Side-chain changes in a minibinder for pheromone binding protein 3

Target, pheromone binding protein 3 from Dryophthorinae: MKNSLIGAFVLCTWLLDYVQLAPPPTFQLPSEEERNRIALKCIDEVMIEKNIIEEVLKTQVLPHDDQKYKKFLECSYRKQGFLSLDGSRMLYDNLFLFLSEFYEIEDLDALQHCKFIKSKDAGDLCFQNLSCILDALRTVETLNGEDENNVQ

Starting binder: DKEFYEAMLIRADLLIEAIKKGGPEQLRFFIVALYFSIYPVLKVVEDEEDKKFLEELKKQVLAAKNNAEVEKYAQKLKKVVERKLKEEEQ

Folding the sequences together gives this model.
């Protein structure tokens, strides 16, 4: 094996964190029914109170410093295909595909900085990622509202 | 930055290979993946002609009708990245 090929492979491994591989052809977004089933399964596995999850969905306010909620996110994101099986990284191509069902792709530019969030704990990684996404999406919704109000 | 363009070249090649092997049911995935591959390059390039080219490329990707069109646009991104990498090596 030539030294130039070995050097190129070593350099590429240092950059893999923000170069995300295309997912395998078999990945499919889970249906709403499947996402609900996953949520119920993760509530049961983590033994988190269901009302905590319901309150987050209603208010979009995340429970700070709640280890069970972080474990719920880890369980849910892994099963939905948004977190790698070993919990080490978010699968952003899959996550952006999911979000593109609800937002214009161009509006998701506001979320691109969330890709660089790192944490050694998988639950914390998911929590920080979700917090970043919610903050970014609130900004997108505010600017869209302002544009409507300014139309003469 | 040489390391950044090397990483983006690897991503472009992997995406092109995936598009060639993929079925039509994956069209939206390839559109999303390519769109968000353009963004980091656009943030880094300084030349106004490159910025205009990449902004237009984003619009073309969003309008792609089939995998062949997405592959064509991925090749255009790859060419920009290859040229920028050569410029960094000088």
């Amino acid at each position: 094996m030539k030294n130039s090929l070995i050097g190129a492979f070593v350099l590429c491994t240092w950059l893999l964190d923000y170069v995300q591989l295309a997912p395998p052809p078999t990945f499919q977004l889970p249906s709403e029914e499947e996402r609900n089933r996953i949520a119920l399964k993760c509530i049961d596995e983590v033994m988190i109170e269901k009302n905590i999850i319901e309150e987050v969905l209603k208010t979009q306010v995340l429970p700070h410093d709640d280890q069970k909620y972080k474990k719920f996110l880890e369980c849910s994101y892994r099963k939905q295909g948004f977190l790698s099986l070993d919990g080490s990284r978010m699968l952003y191509d899959n996550l952006f595909l999911f979000l593109s069902e609800f937002y214009e792709i161009e509006d998701l530019d506001a979320l691109q900085h969330c890709k660089f969030i790192k944490s050694k704990d998988a639950g914390d990684l998911c929590f920080q990622n979700l917090s970043c996404i919610l903050d970014a999406l609130r900004t997108v919704e505010t600017l869209n509202g302002e544009d409507e109000n300014n139309v003469q | 930055d040489k390391e950044f363009y090397e990483a983006m070249l690897i991503r472009a090649d992997l995406l092109i290979e995936a598009i060639k092997k993929g079925g039509p049911e994956q069209l939206r995935f390839f559109i999303v993946a390519l769109y968000f591959s353009i963004y980091p390059v656009l943030k880094v390039v300084e030349d106004e002609e490159d910025k205009k080219f990449l902004e237009e490329l984003k619009k073309q990707v969003l309008a792609a009708k089939n995998n062949a069109e997405v592959e064509k646009y991925a090749q255009k991104l790859k060419k920009v990245v290859e040229r920028k990498l050569k410029e960094e090596e000088q």

All structures and binding effects described here are computed, not measured.

(1) The first variant has asparagine in place of Gln26, a binder helix 2 residue that rests against the target's Pro25 and hydrogen-bonds to its backbone. Predicted affinity goes up. The shorter amide keeps the hydrogen bond without the packing, so it may simply fit this loop more easily. The variant becomes the template, the best design so far, on which further changes are made.

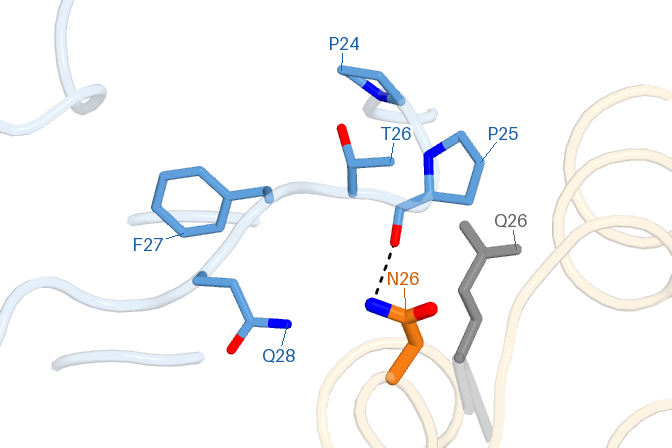
Asparagine in place of Gln26 near target residues Pro24 to Gln28, with the old side chain gray, the new one orange and the target blue. These views use one predicted model apiece and draw its polar contacts as dashes; the discussion ignores those that don't recur across predictions.

(2) Leucine goes in place of Ala7, which touches the target's Leu15 from helix 1, and lysine in place of Arg28, which contacts the target's Leu97 and hydrogen-bonds to Ser100 from helix 2. The predicted verdict for binding is improvement. Leu7 additionally reaches target Val19, and Lys28 forms a salt bridge with target Glu101 while still bonding to the Ser100 backbone. Either gain could be responsible, and both changes enter the template.

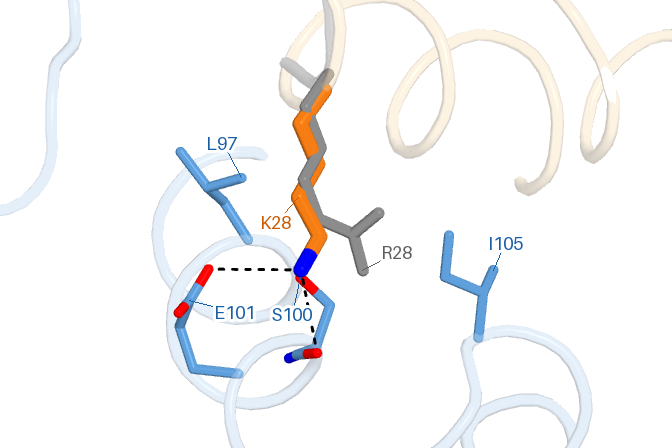
Lysine in place of Arg28, with target Leu97, Ser100 and Glu101.

(3) This variant has alanine in place of Leu14, which meets the target's Ala22, and leucine in place of Lys28, the partner of target Leu97, Ser100 and Glu101. Per the model, the pair probably lowers affinity greatly. Ala14 touches target Pro23, while Leu28 retains only Leu97. Losing the salt bridge and hydrogen bond is a likely cause, although the smaller residue 14 may contribute.

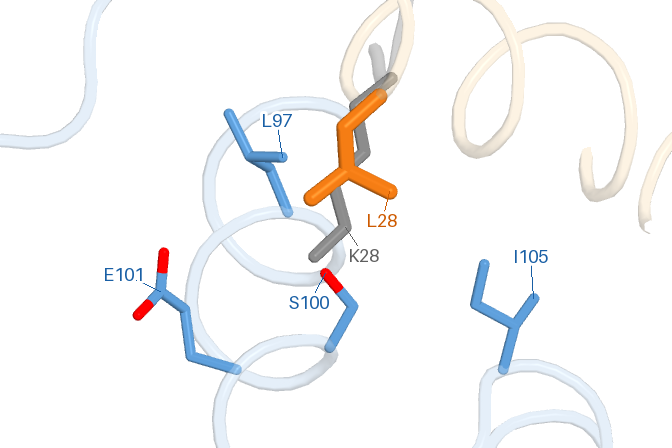
Leucine in place of Lys28, with target Leu97, Ser100 and Glu101.

(4) On helix 2, methionine goes in place of Phe29, which lies against the target's Asp93 and Leu97, and glutamine in place of Tyr35, which covers the target's Ile105, Glu106 and Asp109 and hydrogen-bonds to the last. The predicted interaction suffers severely. The binder can no longer be placed reliably, perhaps because flexible side chains cannot replace two broad, rigid rings.

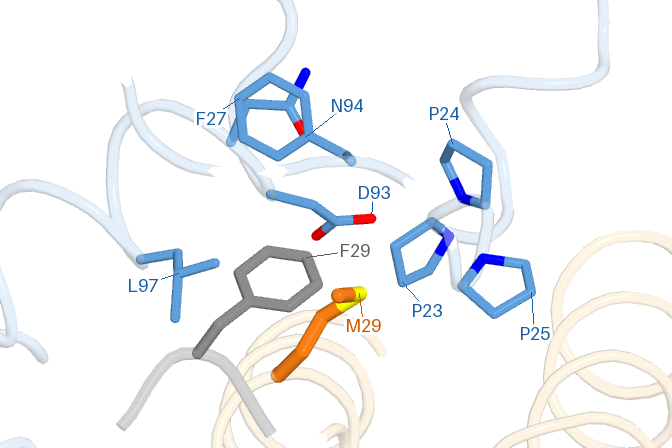
Methionine in place of Phe29, with target Phe27, Asp93 and Leu97.

(5) Lysine goes in place of Arg11, which forms a salt bridge from helix 1 to the target's Asp93, and leucine in place of Phe29, a neighbor of the same aspartate and of Leu97. Predicted affinity goes down sharply. Lys11 keeps the bridge, and Leu29 touches target Pro23, Phe27 and Leu97, but the binder shifts and its Tyr39 leaves target Asp109. Preserving charge and hydrophobicity appears insufficient, so shape may matter at one or both positions.

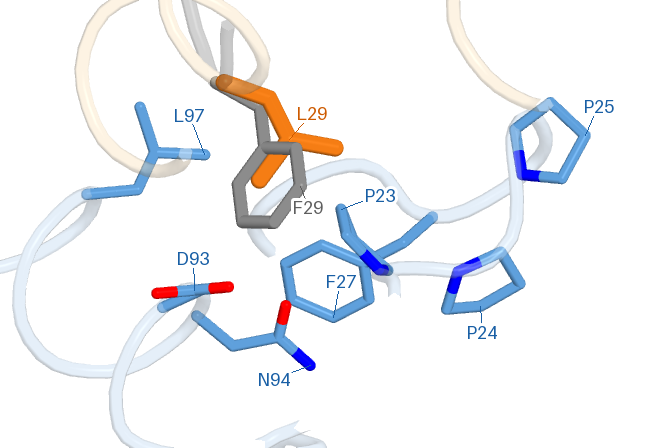
Leucine in place of Phe29, with target Pro23, Phe27, Asp93 and Leu97.

(6) This variant has isoleucine in place of Ala18, which grazes the target's Pro24, and lysine in place of Leu62, which rests on the target's Ile105 and Glu106 from helix 3. The predicted verdict is severe impairment. Ile18 only skims target Pro23. Lys62 gains a salt bridge with Glu106, but both it and the binder's Val32 lose Ile105. An exposed ion pair may be poor compensation for that hydrophobic cover.

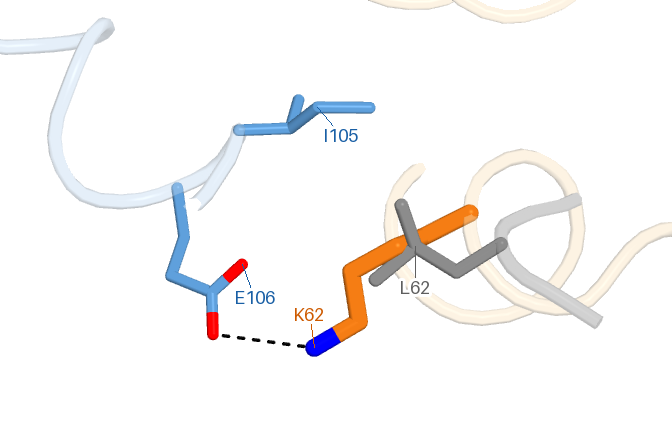
Lysine in place of Leu62, with target Ile105 and Glu106.

(7) Arginine goes in place of Ala18, at the edge of the target's Pro24, and tyrosine in place of Lys28, which bonds to target Ser100 and Glu101. Per the model, affinity probably falls steeply. No dependable binding arrangement emerges. Tyrosine cannot supply the salt bridge, and the long arginine may crowd the target's loop.

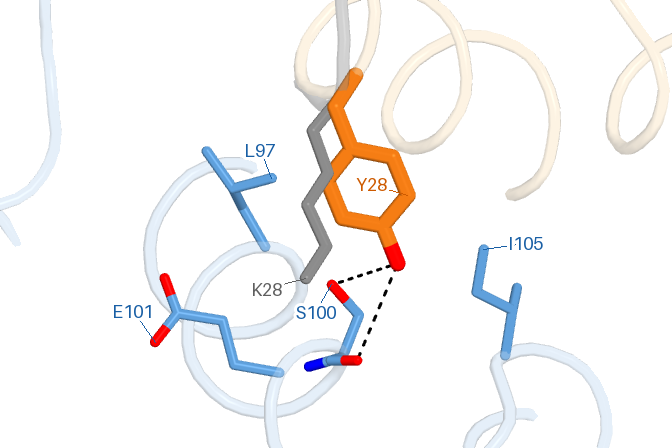
Tyrosine in place of Lys28, with target Leu97, Ser100 and Glu101.

(8) Methionine again goes in place of Phe29, beside the target's Asp93 and Leu97, now with proline in place of Tyr35, which spans target Ile105, Glu106 and Asp109. The modelled interaction suffers badly, and the binder's position is uncertain. Both rings are removed, and proline, which lacks a backbone NH, may also distort helix 2.

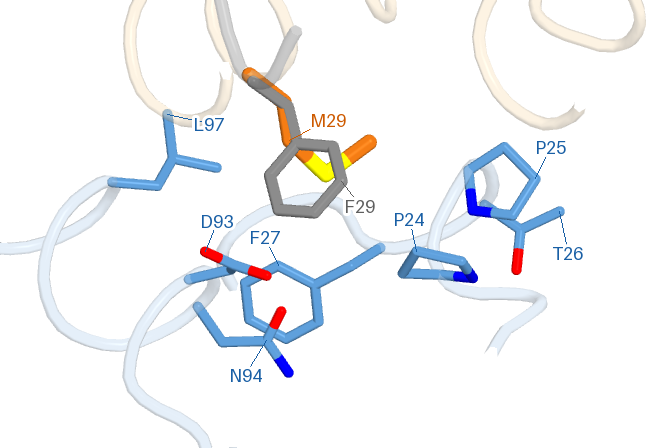
Methionine in place of Phe29, laid onto the earlier design's pose, with target Phe27, Asp93 and Leu97.

(9) This variant has glutamine in place of Arg11, the partner of the target's Asp93, and methionine in place of Leu62, which contacts target Ile105 and Glu106. Predicted affinity drops a long way. No trustworthy complex is obtained. Neutral glutamine cannot form the salt bridge, a plausible cause, but the methionine's share is unknown.

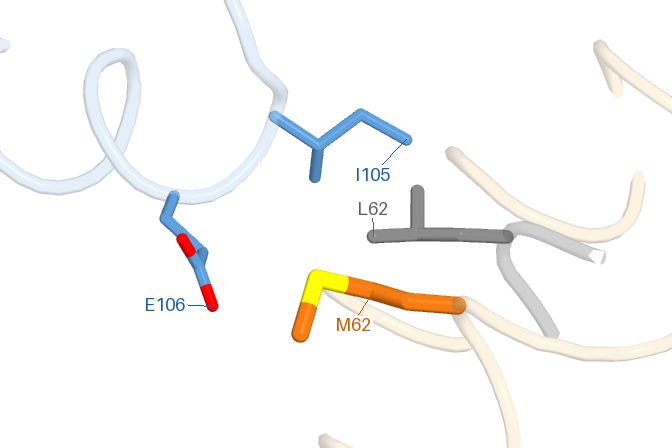
Methionine in place of Leu62, with target Ile105 and Glu106.

(10) Methionine goes both in place of Arg11, which pairs with the target's Asp93, and in place of Glu25, which brushes the target's Gln28. The predicted verdict is major impairment. The binder again has no reliable placement. Since Glu25 makes so little contact, the loss of arginine is the likelier reason.

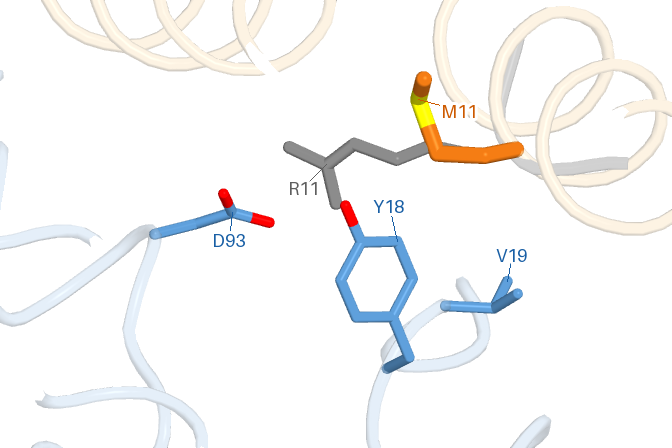
Methionine in place of Arg11, laid onto the earlier design's pose, with target Tyr18, Val19 and Asp93.

(11) Glutamine goes in place of Arg11 and asparagine in place of Phe29; both old residues contact the target's Asp93, and Phe29 also meets Leu97. Per the model, the pair probably weakens binding greatly. Gln11 only grazes target Val19, while Asn29 hydrogen-bonds to the backbone of target Phe27. That bond seems unable to offset the lost salt bridge and aromatic packing.

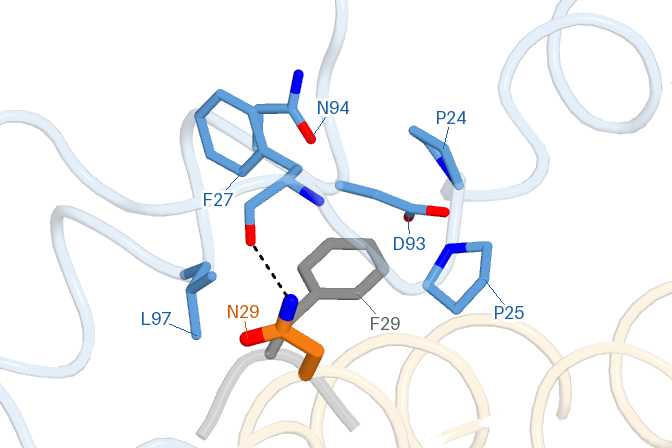
Asparagine in place of Phe29, with target Phe27, Asp93 and Leu97.

(12) This variant has asparagine in place of Ala18, near the target's Pro24, and phenylalanine in place of Tyr35, whose hydroxyl bonds to target Asp109. The predicted interaction suffers heavily. Asn18 bonds to the backbone of target Pro23 and touches Pro25. Phe35 keeps the ring's contacts without the hydrogen bond, and binder Tyr39 loses Asp109. The hydroxyl may therefore matter, although the change at 18 could also be responsible.

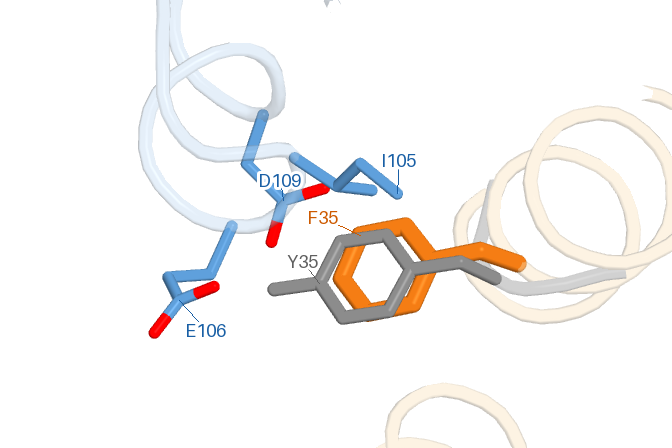
Phenylalanine in place of Tyr35, with target Ile105, Glu106 and Asp109.

(13) Tyrosine goes in place of Ala18 and lysine in place of Glu25, which lightly touch the target's Pro24 and Gln28, respectively. Predicted affinity goes down. Tyr18 lies against target Ala22 and Pro24, Lys25 remains marginal, and the binder shifts. The ring may gain its contacts at the expense of the overall fit.

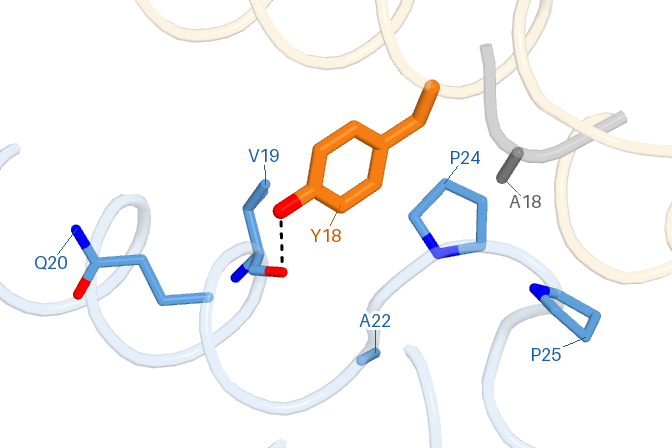
Tyrosine in place of Ala18, with target Ala22, Pro24 and Pro25.

(14) Aspartate goes in place of Pro40, a helix 2 residue that contacts the target's Tyr18. The predicted verdict is improvement. Asp40 trades that contact for a salt bridge with target Lys115. The charge pairing probably helps, and removing proline may also regularize the helix. The template takes this change.

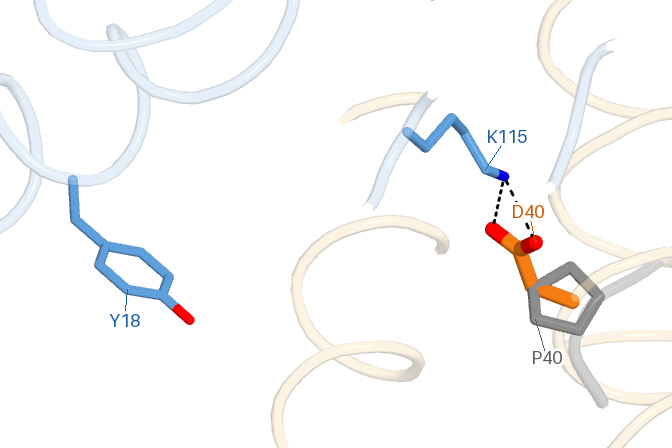
Aspartate in place of Pro40, with target Tyr18 and Lys115.

(15) Alanine returns in place of Leu7, which now meets the target's Tyr18, and phenylalanine goes in place of Tyr39, which lies against target Asp109 and Gln112. Per the model, the pair probably boosts affinity. Both positions keep these partners. Binder Glu3 gains target Tyr18, while binder Phe4 and Arg11 reach target Leu21, the arginine by a backbone hydrogen bond. Lys28 loses a bond to the target's Ser100 side chain. Helix 1 may settle better with alanine, though neither change is tested alone. Both join the template.

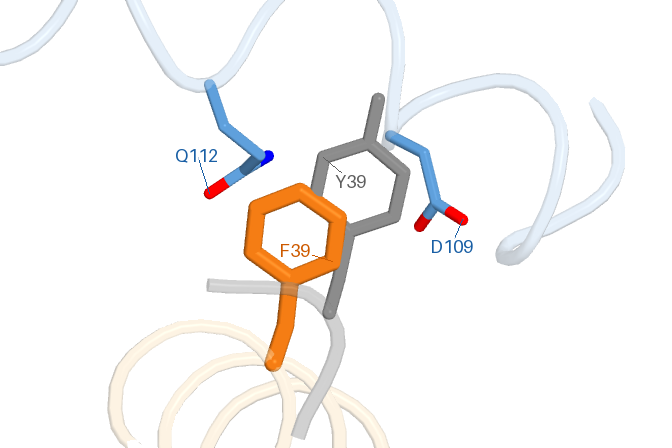
Phenylalanine in place of Tyr39, with target Asp109 and Gln112.

(16) Methionine goes in place of Lys28, which contacts the target's Leu97, bonds to the Ser100 backbone and pairs with Glu101. The predicted interaction suffers. Met28 keeps only Leu97. Because methionine is similar in length but uncharged, this single change suggests that lysine's amino group is what counts. The template is retained.

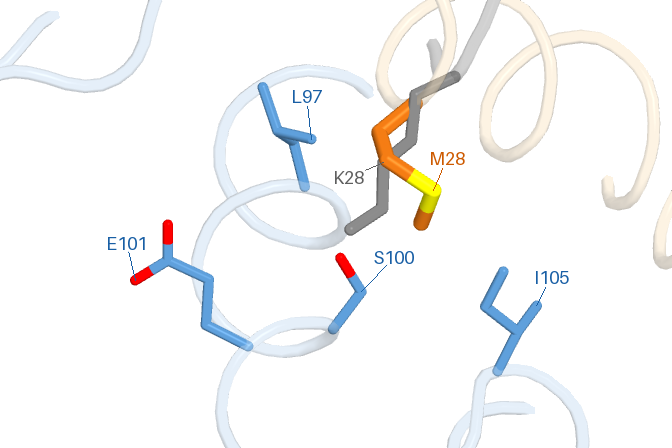
Methionine in place of Lys28, with target Leu97, Ser100 and Glu101.

The best design overall is variant 15, which differs from the start by Asn26, Lys28, Phe39 and Asp40. It is predicted to bind far better, with a confidently modelled interface.

Final binder: DKEFYEAMLIRADLLIEAIKKGGPENLKFFIVALYFSIFDVLKVVEDEEDKKFLEELKKQVLAAKNNAEVEKYAQKLKKVVERKLKEEEQ

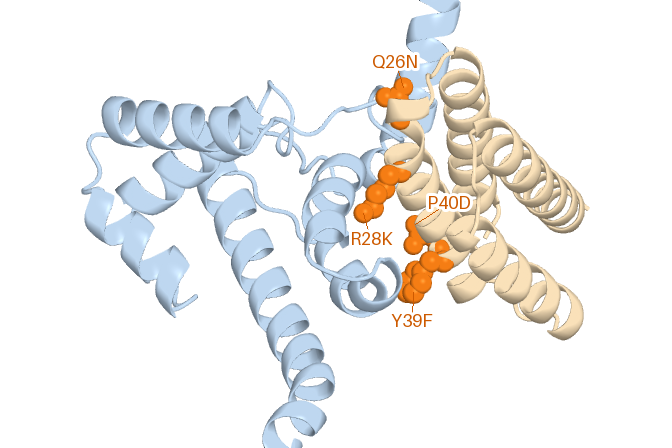
The final complex, with the target pale blue, the binder pale orange and side chains that differ from the start as orange spheres.

The predictions favor a hydrophobic face on binder helix 2. Phe29, Val32, Tyr35 and Phe36 together cover the target's Phe96, Leu97, Ile105 and Leu108, with Leu62 supporting from helix 3. Around this patch they favor complementary charges: binder Arg11 for target Asp93, Lys28 for Glu101 and Asp40 for Lys115. Tyr35 offers its hydroxyl to target Asp109, whereas phenylalanine suffices at 39. Toward the target's proline-rich loop, the preferred residues are compact, with asparagine at 26 and alanine at 18.

The predictions disfavor uncharged residues at 28, replacement of Arg11, Phe29, Tyr35 or Leu62, and larger side chains at 18. Of these cautions, only the first is supported by a change made alone; the others rest on paired changes and are less certain.